Client: The target is a four helix bundle protein from Butyricicoccus porcorum: MCPRRRVWLMSTNVSSSADFQLANMADDLLALTLDLCGRKDDKTPRFPRLLYDGYVSQIIAAAVAIQKNIIMANEMRRSEARIKLQQDAAAHCIWLVHMIRIAAENGWISEKQRDRWSKLTVNVKWKIVAWMKSDTKKR

The starting minibinder is: DEEEIKKLAFKILNSLIRMFEDLKESFEKQVSEDDPKYKELKKHLKEIEKHLKKLKDAIDKGDKKDIKKTFKTVLDNMRQFVILFFRVVFQ

This is the structural model for those sequences.
Amino acid sequence: MCPRRRVWLMSTNVSSSADFQLANMADDLLALTLDLCGRKDDKTPRFPRLLYDGYVSQIIAAAVAIQKNIIMANEMRRSEARIKLQQDAAAHCIWLVHMIRIAAENGWISEKQRDRWSKLTVNVKWKIVAWMKSDTKKR
Amino acid sequence: DEEEIKKLAFKILNSLIRMFEDLKESFEKQVSEDDPKYKELKKHLKEIEKHLKKLKDAIDKGDKKDIKKTFKTVLDNMRQFVILFFRVVFQ
């Protein structure tokens, strides 16, 4: 009987997850993004309905891309391919900060929500940059 | 209803123009004219500007389908620019 892949990966990650804070932060960013892209309170959409096919969907896709690229890069040896995944994840963080700013400018999220969401996104970006710098240090 | 959609679309267009101006300023500050990618990045900024003008035209016509399509194109072009810009300026 094969264990489910997700349970197996969680057991492996428990052995090393305390040392890879960035993956947890990326998970938190995705969770916050899904929460804010859902409902303003219990029943109403946070964004105008016109924006869900396009603006909102691309915000969710960016958060997924950030988390996905971090997970993929972590499974690879130091390499140019790994650096490209890290670069793309960081670039999506930059793009997401702009989308968050637009949401706040237009009143779709509160200033407190903008600050929390932007701070987490920027923190993820700087952790990716530090990770890339560590990877490019070679003998 | 139709005026409400037009008002929303213009508000979003103004936000996108502001983002474009911020991207252009970041490019001018961080990418030297001597950089081999300078011309390529500047060409991408011109493409974003072109599509912003198309979006404005779509909003003026009140064509909801064209507004949605052009808006998606602007966002995708901006995302592609940010990806290329970061690859160039990362040290």

Consultant: Nothing here is measured; the structures and all changes in binding are computed predictions.

Client: What's the binding outcome of Leu75Val in the binder?

Consultant: A large predicted reduction. Leu75, on helix 3, packs against target Tyr55, Gln58 and Met99. Valine keeps Gln58 and meets Trp95 but loses the other two, probably because it is too short. The start remains the working design.

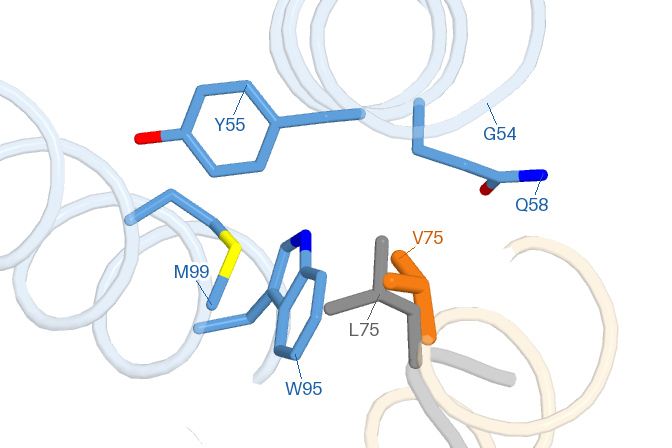
Leu75Val near target Tyr55, Gln58, Trp95 and Met99, with the old side chain gray, the new one orange and target residues blue. Throughout, dashed lines are the polar contacts of just the one model drawn; the text counts only contacts that most of the models share.

Client: Tell me plainly whether Ile67Val/Lys68Val helps or harms binding.

Consultant: Neither, really, in the prediction. On helix 3, position 67 has no steady target contact either way, while Val68 gives up lysine's packing on target Leu50. That contact seems dispensable, but the mutant isn't kept.

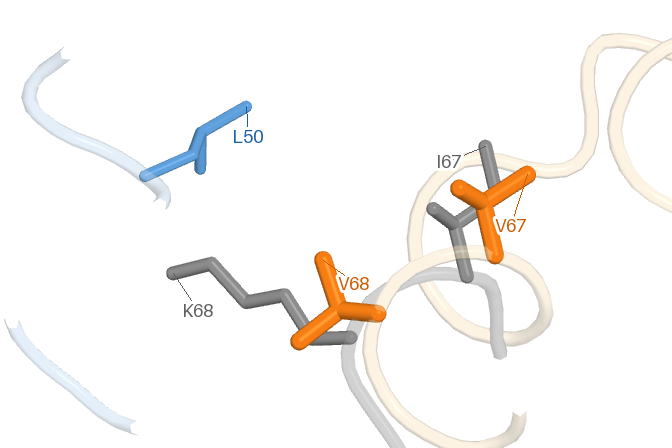
Ile67Val/Lys68Val beside target Leu50.

Client: Would Phe90His strengthen the binder's grip?

Consultant: Yes, it is predicted to, and this becomes the working design. Phe90, at the end of helix 3, packs on target Val129 and Met132; the smaller, more polar histidine only grazes target Gln87 and Met132. The contacts don't explain the gain.

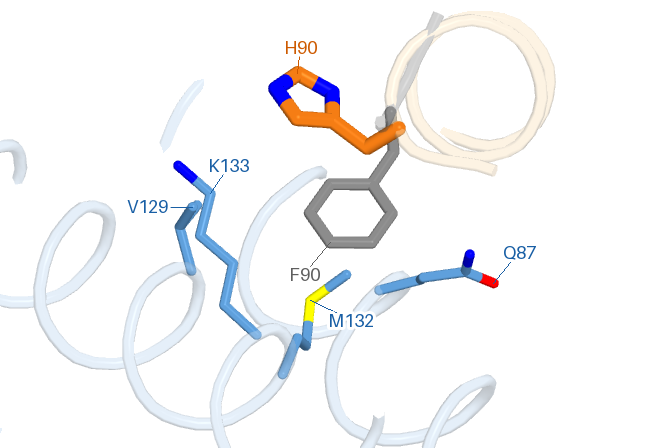
Phe90His with target Gln87, Val129 and Met132.

Client: How's binding affected by Ser15Phe/Phe86Leu?

Consultant: Very negatively in the model, which cannot place this mutant with confidence. Ser15, on helix 1, packs on target Ile102 and hydrogen-bonds to Glu105 and Asn106, bonds a phenylalanine side chain cannot make. Phe86, on helix 3, covers target Gln87, Ala90, Ala91 and Ile94. Either substitution could be responsible.

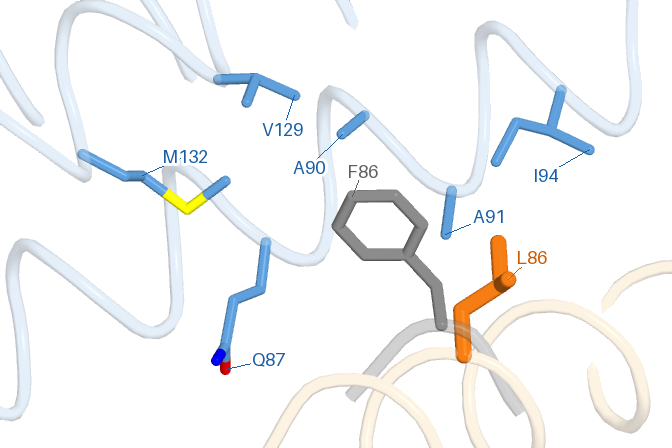
Phe86Leu near target Gln87, Ala90, Ala91 and Ile94.

Client: I only have budget for improvements. Does Leu75Ile/His90Tyr qualify?

Consultant: It doesn't; predicted binding goes down. Tyr90 forms a backbone hydrogen bond with target Gln87. Ile75, like valine, touches target Gln58 and Trp95 but loses Tyr55 and Met99. Branching near the backbone may suit this site poorly, though the pair doesn't isolate that.

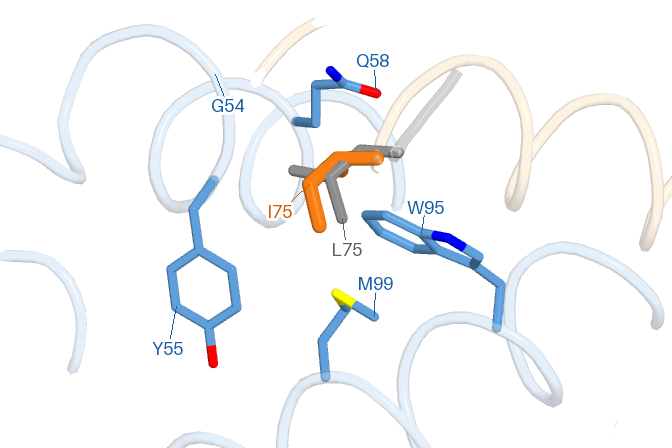
Leu75Ile among target Tyr55, Gln58, Trp95 and Met99.

Client: Does Arg79Leu impair binding?

Consultant: No; modelled binding is left intact. Both side chains pack from helix 3 on target His92 and Trp95, although binder Ile83 loses His92. Arginine's hydrocarbon stem may matter more than its charge. With no gain, Arg79 stays.

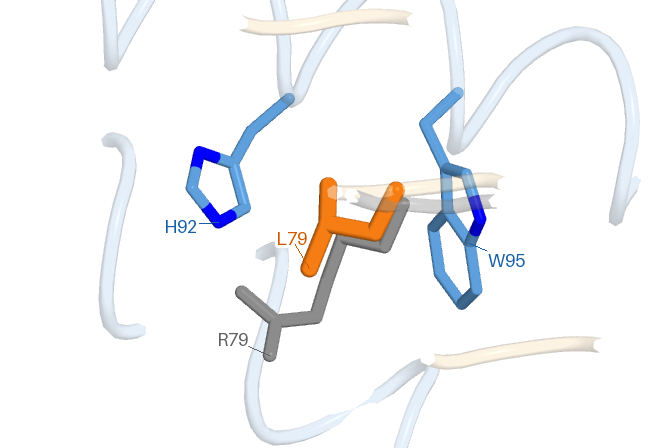
Arg79Leu against target His92 and Trp95.

Client: What's the outcome of Met19Leu/Gln91Ser?

Consultant: A reduction in predicted binding. Met19, on helix 1, packs on target His98 and Met99, whereas leucine reaches only His98, and binder Arg79 loses target His92. The terminal residue 91 just brushes target Gln87 either way. Methionine's lost reach is a plausible, unproven cause.

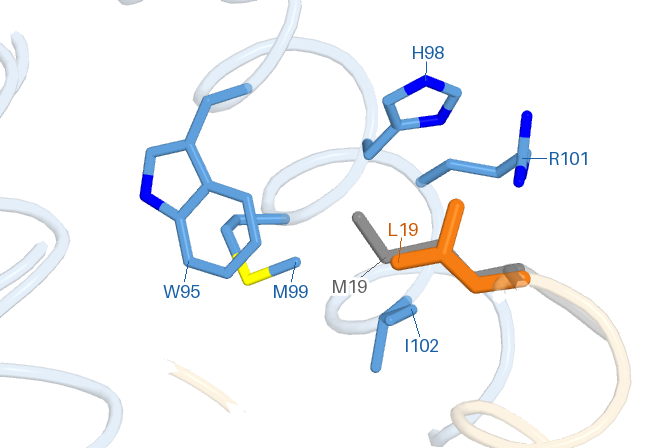
Met19Leu near target His98 and Met99.

Client: Plainly, does Thr70Glu help or harm?

Consultant: It harms predicted binding. Neither side chain at this helix 3 position touches the target steadily, so contacts offer no explanation.

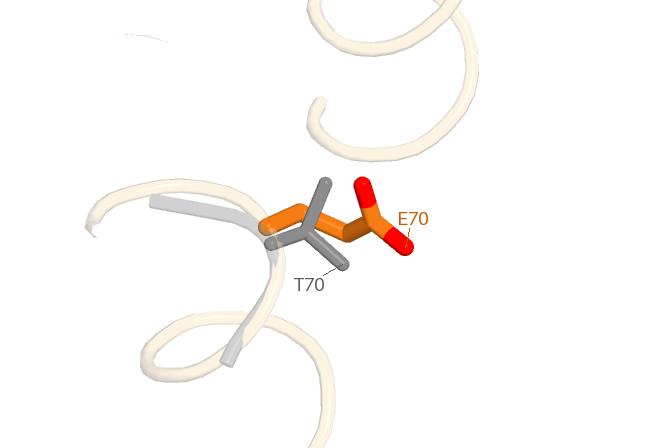
Thr70Glu, with no target residue close enough to show.

Client: Would Lys72Arg/Arg79Glu strengthen the grip?

Consultant: No, the computed grip weakens. Lys72, on helix 3, packs on target Asp53 and Gly54 and forms a salt bridge with Asp53; arginine offers only a hydrogen bond to that residue's backbone. Glu79 keeps its packing on target His92 and Trp95 and adds a hydrogen bond to His92. The lost bridge or the reversed charge could be the cost.

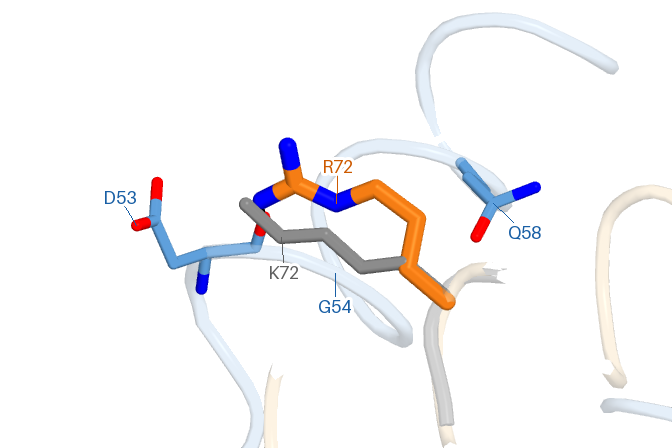
Lys72Arg beside target Asp53, Gly54 and Gln58.

Client: How's binding affected by Leu75Val, now that His90 is in place?

Consultant: Negatively, by a large predicted margin. Valine again loses target Tyr55 and Met99, and a new hydrogen bond from binder Arg79 to target Gln58 doesn't appear to compensate. The repeat suggests leucine's fit matters.

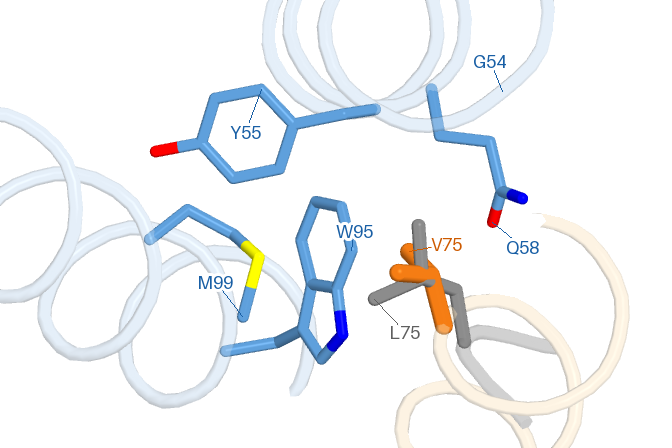
Leu75Val with target Tyr55, Gln58, Trp95 and Met99.

Client: Does Lys11Thr/Ile83Leu qualify for my budget?

Consultant: It doesn't; expected binding drops. Position 11, on helix 1, hardly meets target Asn106 either way. Leu83, on helix 3, keeps isoleucine's packing on target Ala91 and His92 and adds Asp88. A greasy group beside that acid may be unfavorable, but neither substitution is isolated.

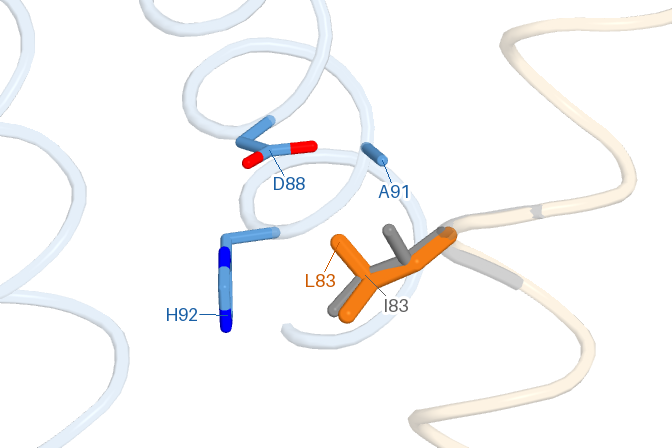
Ile83Leu near target Asp88, Ala91 and His92.

Client: Does Leu8Met/Phe71Leu impair binding?

Consultant: No, it improves predicted binding and becomes the working design. On helix 1, Met8 keeps target Pro48 and trades Trp108 for Leu50 and Leu51. On helix 3, Leu71 only skims target Leu51 and Tyr55, where phenylalanine packed. Binder Ile12 now reaches target Tyr55, and binder Lys72 gains a backbone hydrogen bond with target Gln58. This hydrophobic patch seems to repack, though neither substitution can take the credit alone.

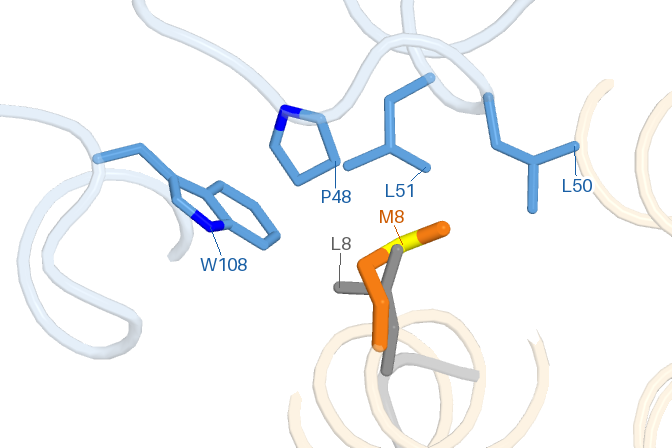
Leu8Met among target Pro48, Leu50, Leu51 and Trp108.

Client: What's the binding outcome of Lys68Val alone?

Consultant: No meaningful predicted shift. Valine keeps lysine's packing on target Leu50 and also touches Asp53, so the positive charge seems unnecessary. Lys68 stays.

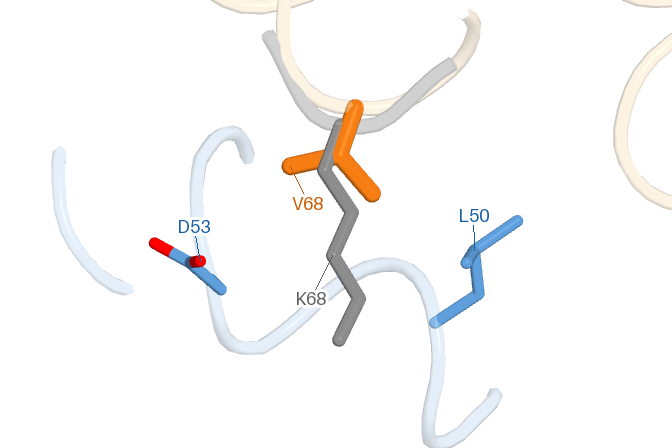
Lys68Val beside target Leu50 and Asp53.

Client: Does Leu71Ile/Arg87Ile help or harm?

Consultant: Neither, by the prediction. Ile71 just brushes target Leu51. Arg87, late in helix 3, forms a salt bridge with target Asp88, packs on Gln87 and lies against the like-charged Lys84. Isoleucine keeps only Gln87, so the lost attraction and repulsion may cancel. The mutant isn't kept.

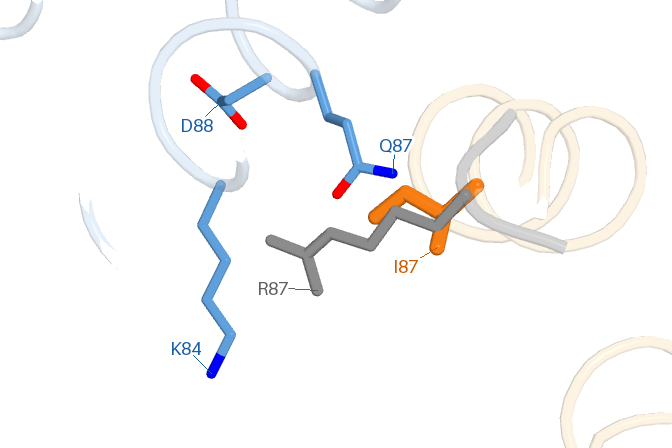
Arg87Ile with target Lys84, Gln87 and Asp88.

Client: Would Arg18Leu tighten the grip?

Consultant: No, modelled binding stays roughly where it was. Leucine drops the salt bridge from helix 1 to target Glu105, and binder Asp22 loses its bridge to target Arg101. Such pairs may contribute little when water competes for them. Arg18 stays.

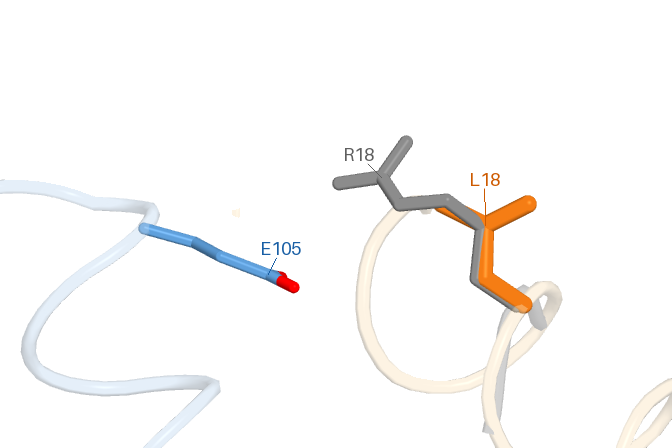
Arg18Leu beside target Glu105.

Client: How's binding affected by Lys68Asn?

Consultant: It isn't, really, in the model. Asparagine rests on target Leu50 as lysine does, another sign of a tolerant position. The working design is unchanged.

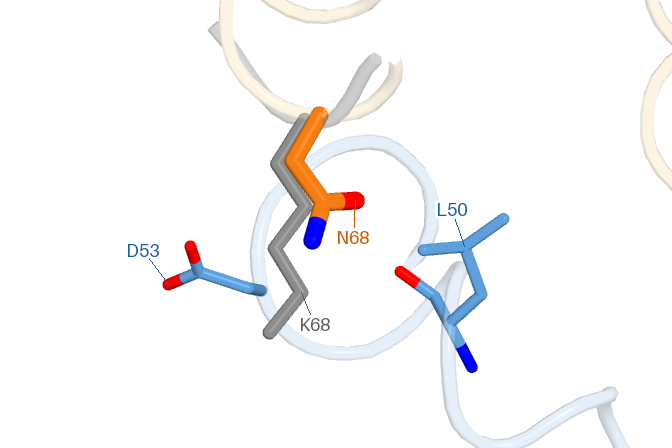
Lys68Asn near target Leu50 and Asp53.

Client: Does Val82Glu make the cut for my budget?

Consultant: It doesn't; predicted binding is flat. Val82, on helix 3, packs on target Ala91, Ile94 and Trp95, and glutamate keeps only Trp95. New contacts may compensate: binder Ile67 meets target Leu50, and binder Leu75 gains a backbone hydrogen bond with target Trp95.

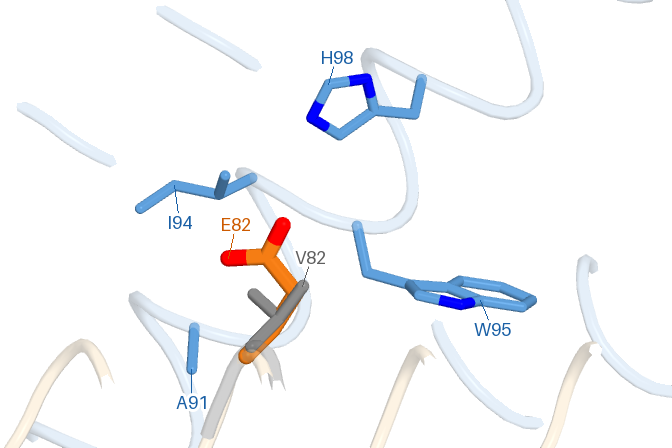
Val82Glu with target Ala91, Ile94 and Trp95.

Client: Does Phe86Leu alone impair binding?

Consultant: Yes, predicted binding is greatly impaired. Leucine keeps target Ala91 and Ile94 but loses Gln87 and Ala90. Farther off, some contacts form, but binder Ser15 loses its hydrogen bond to target Glu105, and binder Asp22 its bridge to target Arg101. The broad ring probably seats the helix over the small alanines. Its loss could also account for the Ser15Phe/Phe86Leu result.

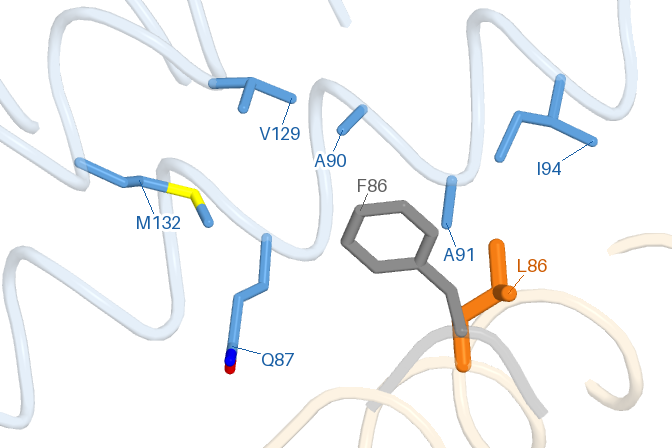
Phe86Leu against target Gln87, Ala90, Ala91 and Ile94.

Client: What's the outcome of Ala9Ser?

Consultant: No meaningful shift in computed binding. Both small side chains, on helix 1, scarcely reach target Leu50, so the added hydroxyl probably has little to do. Ala9 stays.

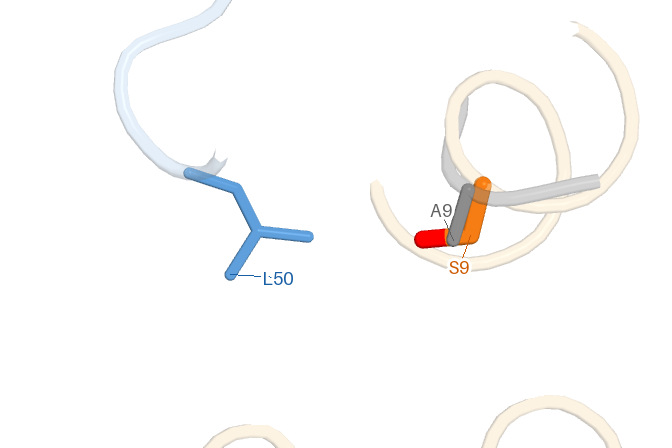
Ala9Ser near target Leu50.

Client: Which design comes out best overall?

Consultant: The one carrying Leu8Met/Phe71Leu/Phe90His, with a confidently modelled interface and far better predicted binding than the start: DEEEIKKMAFKILNSLIRMFEDLKESFEKQVSEDDPKYKELKKHLKEIEKHLKKLKDAIDKGDKKDIKKTLKTVLDNMRQFVILFFRVVHQ

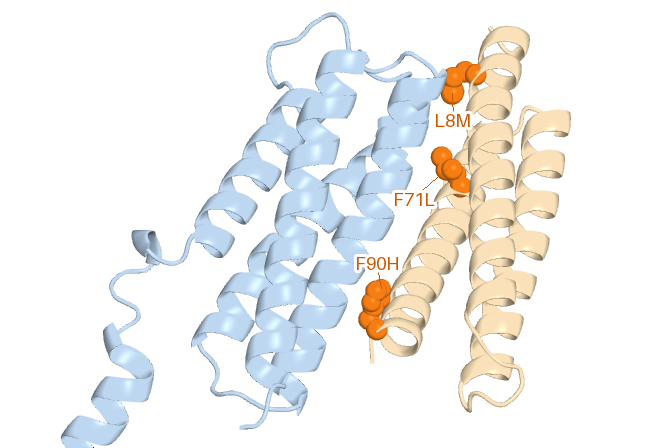
The final complex, with the target pale blue, the binder pale orange and side chains that differ from the start as orange spheres.

Client: What does this target want from a binder?

Consultant: The predictions favor hydrophobic side chains of the right shape along helices 1 and 3. The clearest cases are binder Leu75, reaching target Tyr55 and Met99, and binder Phe86, covering target Gln87, Ala90, Ala91 and Ile94. They also favor Met8 together with Leu71 around target Leu51, and histidine over phenylalanine at binder position 90.

Binder Ser15, Met19, Lys72 and Ile83 are prudent to keep, though each was changed only in a pair. Binder positions 9, 18, 68, 79 and 82 each tolerate at least one replacement, and the salt bridges from binder Arg18, Asp22 and Arg87 look expendable. In the binder, the predictions argue against glutamate at 70 and, above all, against valine at 75 or leucine at 86.